The target is a tetrapyrrole biosynthesis glutamyl-tRNA reductase dimerisation domain-containing protein from Actinomycetes.

Target sequence: MAAFGAAQRAAHVAPTVVALRTMAADVVAGEIARLDGRLPDLDEKQRAEIAQTVRRVVDKLLHAPTVRVKQLASEPGGAGYADALRELFDLDPQTVAAVSRADLNDPNRGRS

Starting minibinder: MSEEAIALEEKIRRNKSKLRRGEDMYYNGDFSEEQAEFIRIALTLSRLYIERLEEKLAEALAAE

Modelled complex:
């Protein structure tokens, strides 16, 4: 139940992993929108199955690297590694503001 | 050029600059093979994202 030490050392890469997942989701959404435009005759079931399959492939491809990146950030030299990933995936202030705004609008923060 | 196309151009330039800096850090950095492998995956994803933005820009320019 308690995850101490490892969770704190992984904190340096958590924003980078979130940004990477957000970027991947955006790429997937763009590809699905292209699919809709080129194959307008897809019914709802076919489209949903394709979209789900693409999301599953992306999730499988990103899972092991994401787990490894957290481990590597906790090892010697990991701070520099985390900084490199943060630089690469810190897209722009507008993207950061959108994430912060979603946090402020969290529907699970409690009662209204 | 439309405000959409202008915004896309700026976003593309900003992301290309970050990609270039990420490539420089990858090339000049002291990373283990496992660290380098993940950075390569991240660089590839960044490039795909930029390609998507460039497609959107081309569509916006064609609509003008």
């Amino acid at each position: 139940m308690a995850a101490f030490g490892a969770a704190q050392r992984a904190a340096h890469v958590a924003p980078t992993v979130v940004a990477l997942r957000t970027m991947a989701a955006d790429v997937v959404a763009g590809e699905i929108a292209r699919l809709d435009g080129r194959l307008p005759d897809l019914d709802e079931k076919q489209r949903a199955e394709i979209a789900q399959t693409v999301r599953r492939v992306v999730d499988k491809l990103l899972h092991a690297p994401t787990v490894r990146v957290k481990q590597l950030a906790s090892e010697p030299g990991g701070a520099g590694y985390a900084d490199a990933l943060r630089e690469l995936f810190d897209l722009d202030p507008q993207t950061v503001a959108a994430v912060s705004r979603a946090d402020l609008n969290d529907p699970n923060r409690g009662r209204s | 050029m439309s405000e959409e196309a202008i915004a896309l151009e700026e976003k593309i330039r900003r992301n290309k600059s970050k990609l270039r800096r990420g490539e420089d850090m990858y090339y000049n950095g002291d990373f283990s093979e496992e660290q380098a492998e993940f950075i390569r995956i991240a660089l590839t994803l960044s490039r795909l994202y930029i390609e998507r933005l460039e497609e959107k820009l081309a569509e916006a320019l064609a609509a003008e």

All structures and binding effects described here are computed predictions, not measurements.

Q: What happens when the binder takes F31L, L45F and L48V? Its loop residue Phe31 touches target Tyr81. On helix 2, Leu45 rests against target Leu20, Met23 and Ala24, while Leu48 grazes target Val27.

A: This variant scores below the starting design, which remains the baseline. It cannot be placed reliably on the target, so no contacts explain the drop.

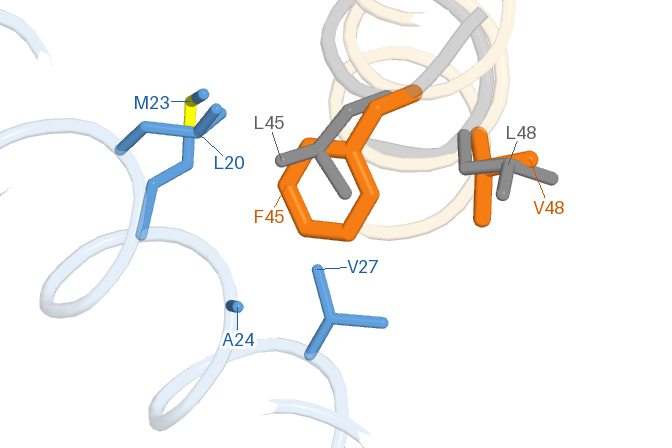
L45F and L48V, with old side chains in gray, new ones in orange, and target Leu20, Met23, Ala24 and Val27 in blue. Dashes in these pictures mark polar contacts in a single prediction; some don't hold up in repeat predictions, and the text doesn't count them.

Q: How about N15Q, I39V and A42L? Binder Asn15, on helix 1, has no lasting contact. On helix 2, Ile39 meets target Tyr81 and Ala42 meets target Phe89.

A: The combination is predicted to be highly advantageous and becomes the baseline. The binder shifts, and its Leu42 reaches both Leu20 and Phe89 of the target, while its Gln15 and Val39 make only glancing contacts. Leucine plausibly fills hydrophobic space that alanine leaves empty, though its contribution is not isolated.

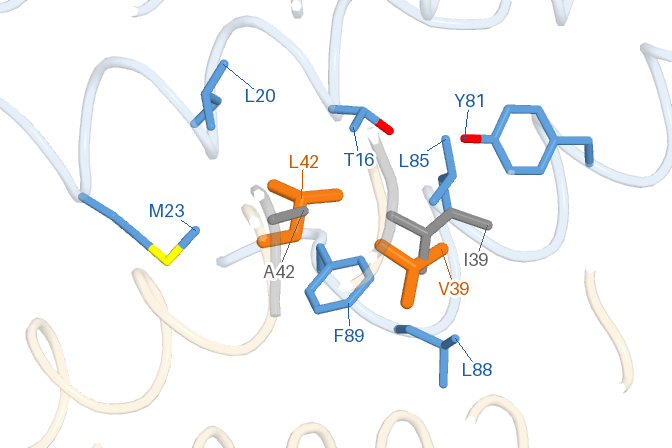
A42L and I39V beside target Leu20, Tyr81, Leu85 and Phe89.

Q: What do E9R, E34D and V39I do? Binder Glu9 has no partner, Glu34 touches target Leu72 near the like-charged Glu75, and Val39 brushes target Tyr81, Leu85 and Phe89.

A: They are predicted to be very damaging. Binder Arg9 stays unengaged, Asp34 forms a salt bridge with target Arg68, and Ile39 contacts only target Tyr81. The salt bridge looks favorable, so the bulkier isoleucine may fit poorly, but the contacts leave the cause unclear.

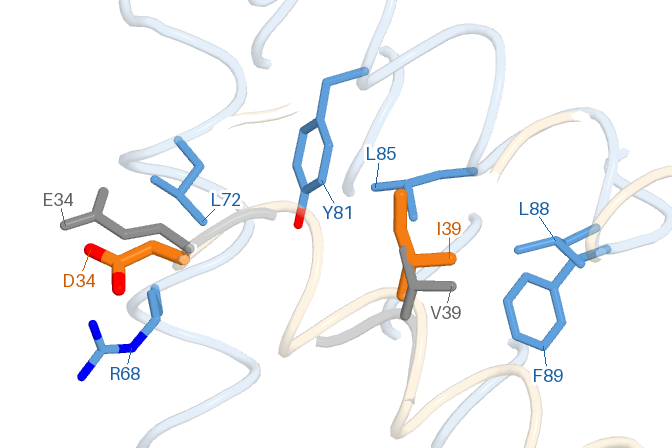
V39I and E34D with target Arg68, Leu72 and Tyr81.

Q: How do E4W, Q35Y and L48Y fare? Binder Glu4 makes no stable contact, Gln35 lies against target Tyr81 with a backbone hydrogen bond, and Leu48 skims target Val27.

A: The variant scores far below the baseline. Binder Trp4 reaches target Ala98 and Ala102, and Tyr48 still only skims. Binder Tyr35 sits among target Val69, Leu72, Tyr81 and Leu85, hydrogen bonding to the backbone of Ala73. The binder shifts, suggesting that the added rings compromise the overall fit.

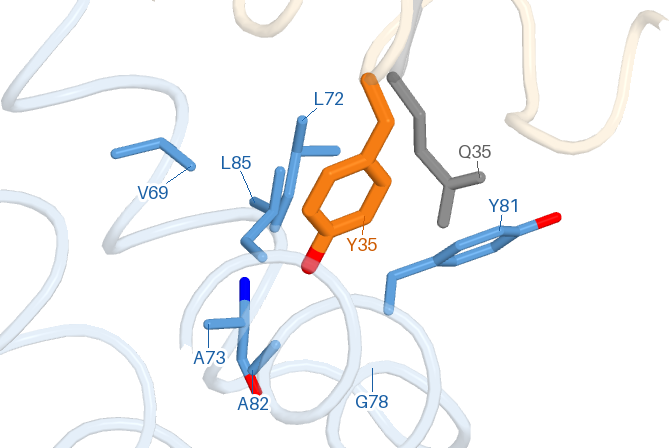
Q35Y amid target Val69, Leu72, Ala73, Tyr81 and Leu85.

Q: What about F31M, Q35F and V39M? All three old residues touch target Tyr81, the valine only lightly.

A: This set is predicted to be harmful. Binder Met31 disengages, Met39 turns to target Leu88, and Phe35 contacts target Val69, Tyr81 and Leu85 without the old hydrogen bond. Binder Ser32 gains its own bond to that tyrosine, apparently too little to compensate.

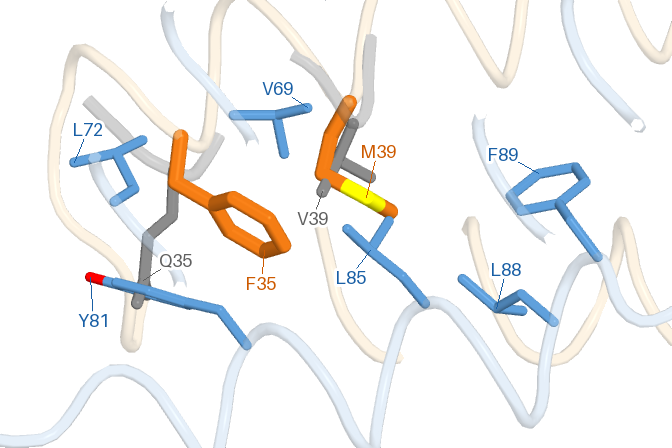
Q35F and V39M near target Val69, Tyr81, Leu85 and Leu88.

Q: What follows from K18N, L42V and L45K? Binder Lys18 touches target Leu88 and hydrogen bonds to the backbone of Asp90. Binder Leu42 and Leu45 together cover target Leu20, Met23, Ala24 and Phe89.

A: The mutations are predicted to be severely damaging, and no trustworthy binding arrangement emerges. Putting a charged lysine on a hydrophobic patch is probably costly, and shortening the other side chains may add to that.

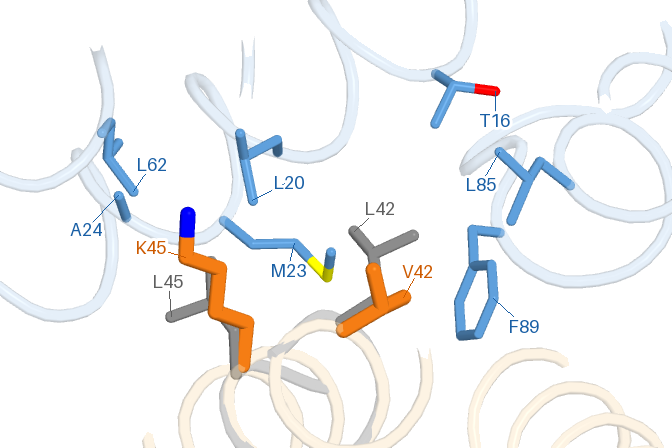
L42V and L45K, laid onto the earlier design's pose, with target Leu20, Met23, Ala24 and Phe89.

Q: Does A7I matter? Binder Ala7, on helix 1, has no regular contact with the target.

A: It is predicted to be tolerated, with no clear gain, and is not kept. Binder Leu42 picks up target Thr16, but the isoleucine itself finds no partner, which likely explains the flat result.

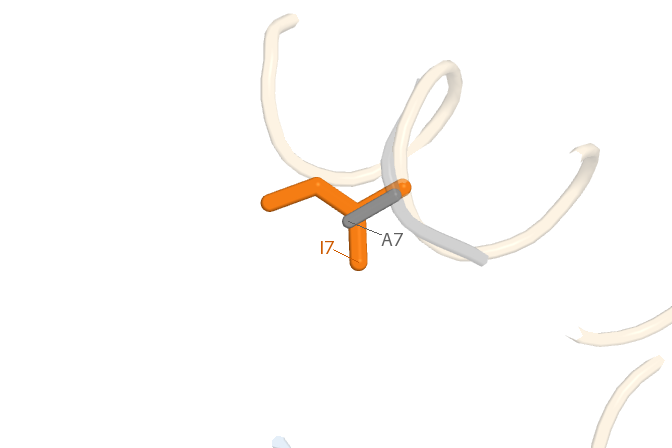
A7I, with no target residue near enough to draw.

Q: And E4Y, which replaces another unengaged residue on the binder's first helix?

A: The variant scores about level with the baseline, which stays. The tyrosine makes no lasting contact, so its ring presumably buries little surface.

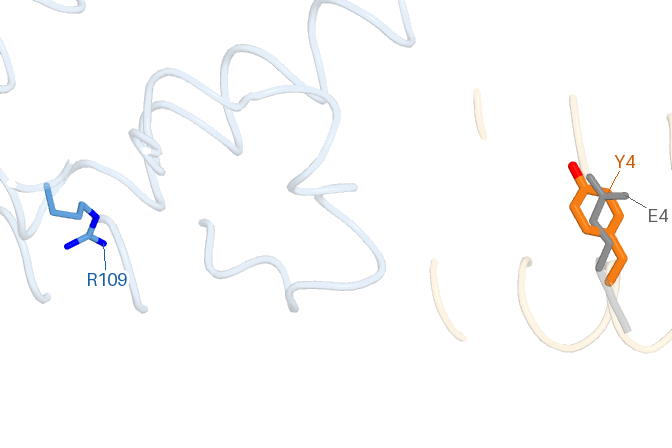
E4Y with target Arg109.

Q: What does M25W do? Binder Met25, further along helix 1, leans on target Leu88.

A: The mutation is predicted to be helpful and joins the baseline. Binder Trp25 spans target Tyr81, Ala84, Leu85 and Leu88, and binder Arg14 gains a salt bridge to target Asp92. As the only mutation, it earns the credit, probably because the broad indole ring covers this hydrophobic surface better than a slender methionine.

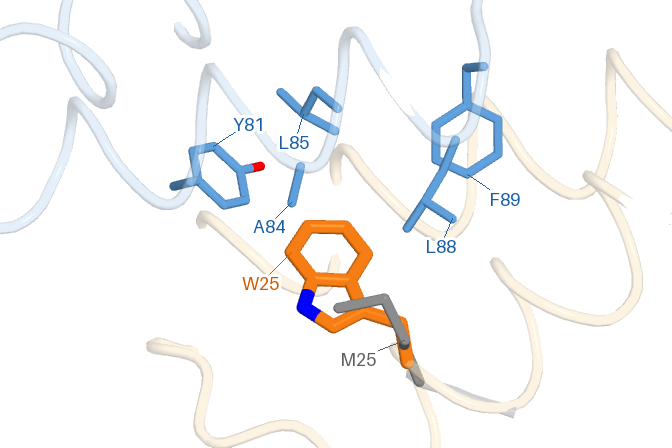
M25W against target Tyr81, Ala84, Leu85 and Leu88.

Q: How do Q15I, K18G and L42I compare? Binder Gln15 brushes the target's Asp90 to Asp92 loop, Lys18 holds target Asp90 by a hydrogen bond and salt bridge, and Leu42 spans target Leu20 and Phe89.

A: They score far below the baseline. Binder Ile15 and Gly18 let go of the loop, and Ile42 loses target Leu20. These losses could all contribute, as could glycine's tendency to destabilize a helix.

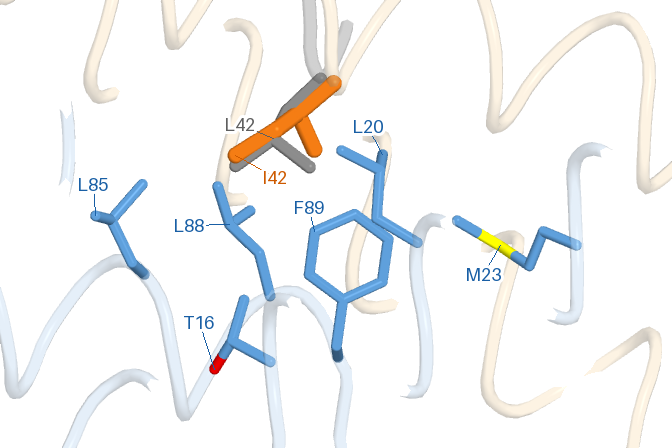
L42I near target Leu20 and Phe89.

Q: What comes of F31H, L42M and L45W? Binder Phe31 touches target Tyr81, while the two leucines cover target Leu20, Met23, Ala24 and Phe89.

A: Together they are predicted to be harmless but no better, so the baseline stands. Binder Met42 adds target Thr16 and Met23, and Trp45 reaches target Val27, Val58 and Leu62. Binder His31 disengages, however, and Arg21 loses its salt bridge to target Glu87. Gains and losses may cancel.

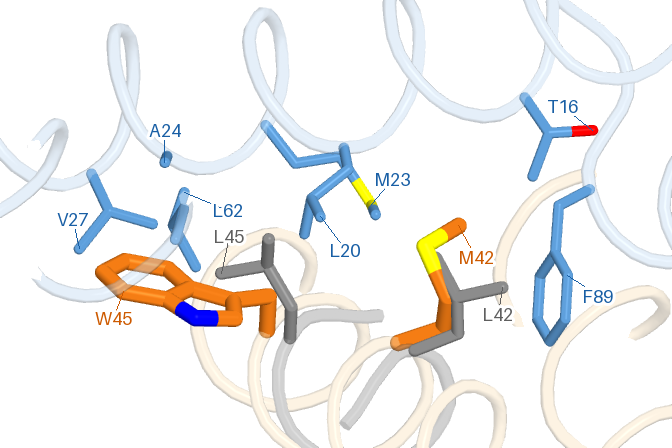
L45W and L42M with target Thr16, Leu20, Val27, Leu62 and Phe89.

Q: What if those same leucines change through L42I and L45F, alongside Y49N? Binder Tyr49, on helix 2, contacts target Met23, Asp26 and Leu91.

A: The result is predicted to be very harmful. Binder Phe45 adds target Val27, but Ile42 again loses target Leu20, and Asn49 keeps only target Met23. Isoleucine, which branches close to the backbone, may lack leucine's reach, and losing the tyrosine ring probably uncovers more surface.

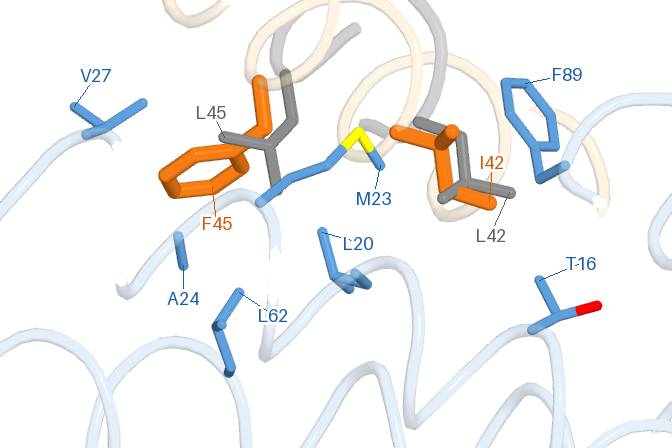
L45F and L42I beside target Leu20, Met23, Val27 and Phe89.

Q: Where do F31L, E34D and L45F land? Binder Phe31 touches target Tyr81, Glu34 pairs with target Arg68 but lies near Glu75, and Leu45 meets target Leu20, Met23 and Ala24.

A: This variant scores above the baseline and replaces it. Binder Leu31 retains its contact, Asp34 keeps the salt bridge without the nearby like charge, and Phe45 extends to target Leu62. Less repulsion and fuller packing are plausible reasons. Each mutation also appears in an earlier losing variant, so context seems to matter.

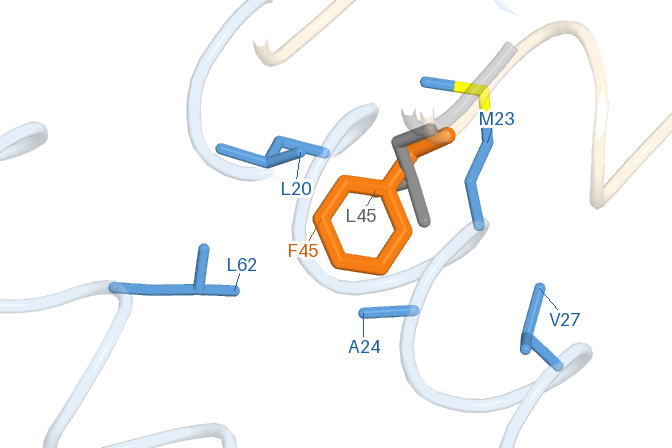
L45F among target Leu20, Met23, Ala24 and Leu62.

Q: What is the effect of E4I, A7Y and F45G? Binder Glu4 is free, Ala7 grazes target Ala98, and Phe45 covers target Leu20, Met23, Ala24 and Leu62.

A: The trio is predicted to be highly damaging. Binder Ile4 stays free and Tyr7 hydrogen bonds to target Thr95, but Gly45 only brushes target Met23. Removing the ring likely leaves a hydrophobic gap that a peripheral bond cannot offset.

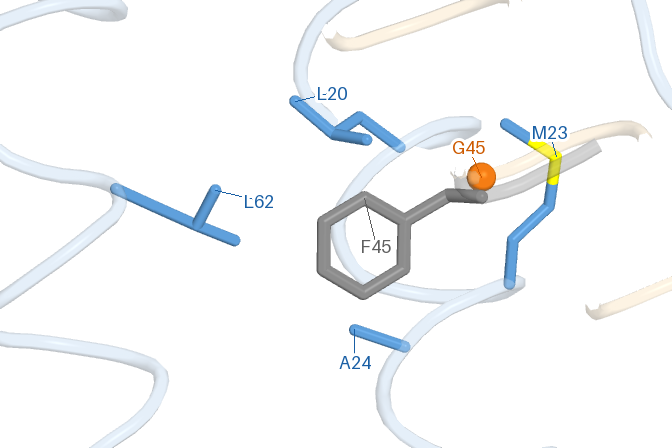
F45G with target Leu20, Met23, Ala24 and Leu62.

Q: Does E4H alone change anything? Binder Glu4 still has no target partner.

A: It is predicted to be harmless, scoring about the same, and is not carried forward. Histidine finds no partner either, suggesting that this position contributes little.

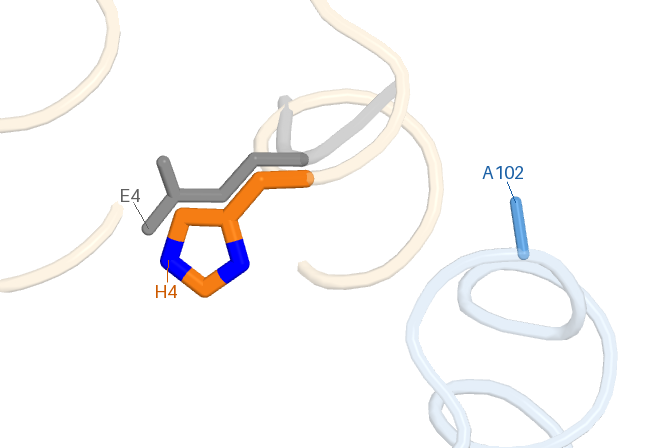
E4H with target Ala102.

Q: What about R14N? Binder Arg14, on helix 1, forms a salt bridge with target Asp92.

A: The swap is predicted to be tolerated, and the baseline is unchanged. Asparagine makes no stable contact, so the bridge seems dispensable, perhaps because water competes for charges at an interface's edge.

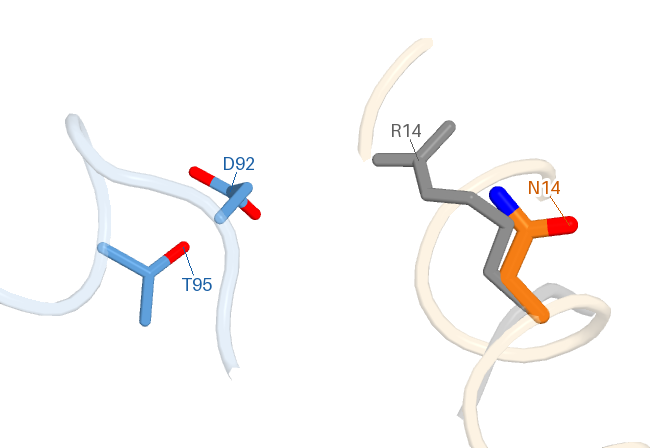
R14N near target Asp92 and Thr95.

Q: How does the binder respond to E3D, R14E and R52P? Its Glu3 is free and its Arg14 pairs with target Asp92. On helix 2, its Arg52 touches target Gly30 and holds Asp26 through a salt bridge and backbone hydrogen bond.

A: The variant scores far below the baseline. None of the new residues engages, and binder Lys56 also loses its bridge to target Asp26. Proline probably distorts the helix, while binder Glu14 may repel the target's acidic loop.

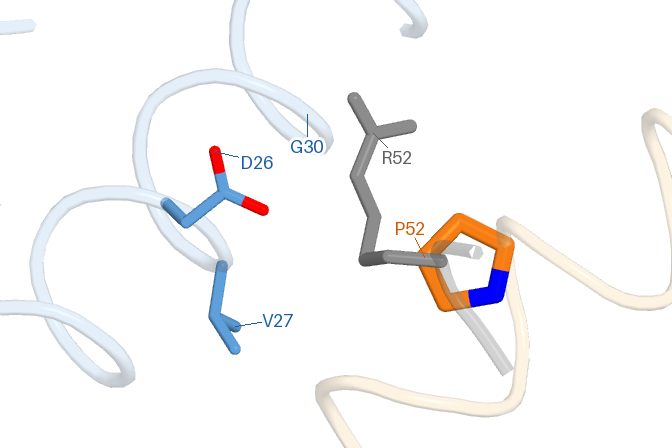
R52P beside target Asp26, Val27 and Gly30.

Q: What does F38L do by itself? Binder Phe38, on helix 2, sits among target Leu20, Pro65, Val69 and Leu85.

A: It is predicted to be severely harmful. Leucine keeps target Val69 but trades the others for Leu72 and Tyr81, and binder Ile41 loses target Leu20. Hydrophobicity alone appears insufficient here, with the ring's size and shape needed to span the site.

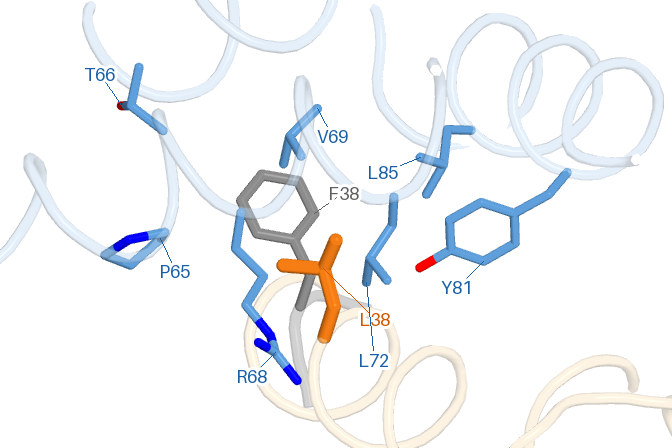
F38L amid target Pro65, Val69, Leu72, Tyr81 and Leu85.

Q: And E3M, F38Y and F45Q? Binder Glu3 has no partner, while the two phenylalanines cover the hydrophobic surface around target Leu20.

A: This combination is predicted to be very damaging, and its position on the target is uncertain. A hydroxyl and an amide may both be costly to bury there, though their effects cannot be separated.

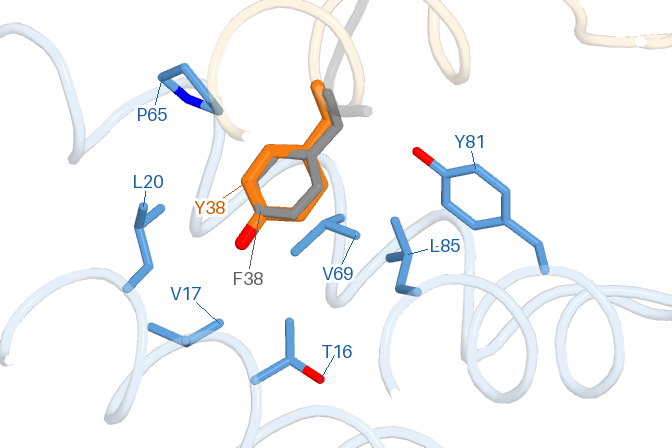
F38Y with target Leu20, Pro65, Val69 and Leu85.

The best design overall carries N15Q, M25W, F31L, E34D, I39V, A42L and L45F. It scores far above the start, and its interface is predicted with confidence.

Final sequence: MSEEAIALEEKIRRQKSKLRRGEDWYYNGDLSEDQAEFVRILLTFSRLYIERLEEKLAEALAAE

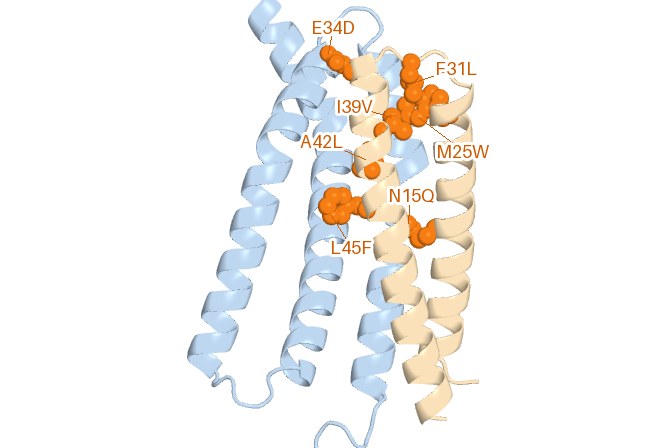
The whole final complex, with the target in pale blue, the binder in pale orange and side chains that differ from the start as orange spheres.

The predictions favor a binder whose second helix lays large hydrophobic side chains around target Leu20. Binder position 38 wants phenylalanine, with even leucine falling far short. Position 42 suits leucine, which also reaches target Phe89, and position 45 suits phenylalanine. Methionine at 42 with tryptophan at 45 is tolerated in one combination. On helix 1, binder Trp25 is the clearest single gain, covering the target from Tyr81 to Leu88.

Around this core, the favored design pairs binder Asp34 with target Arg68, binder Lys18 with the backbone of target Asp90, and binder Arg52 and Lys56 with target Asp26. It also keeps its own Gln35, Val39 and Tyr49, though none of these surrounding positions is tested alone. Single mutations at binder positions 4, 7 and 14 make little predicted difference.

The predictions disfavor variants with valine or isoleucine at 42, glycine or polar residues at 45, aromatic rings at 35, or helix breakers at 18 and 52, although each of these warnings rests on mutations made in combination.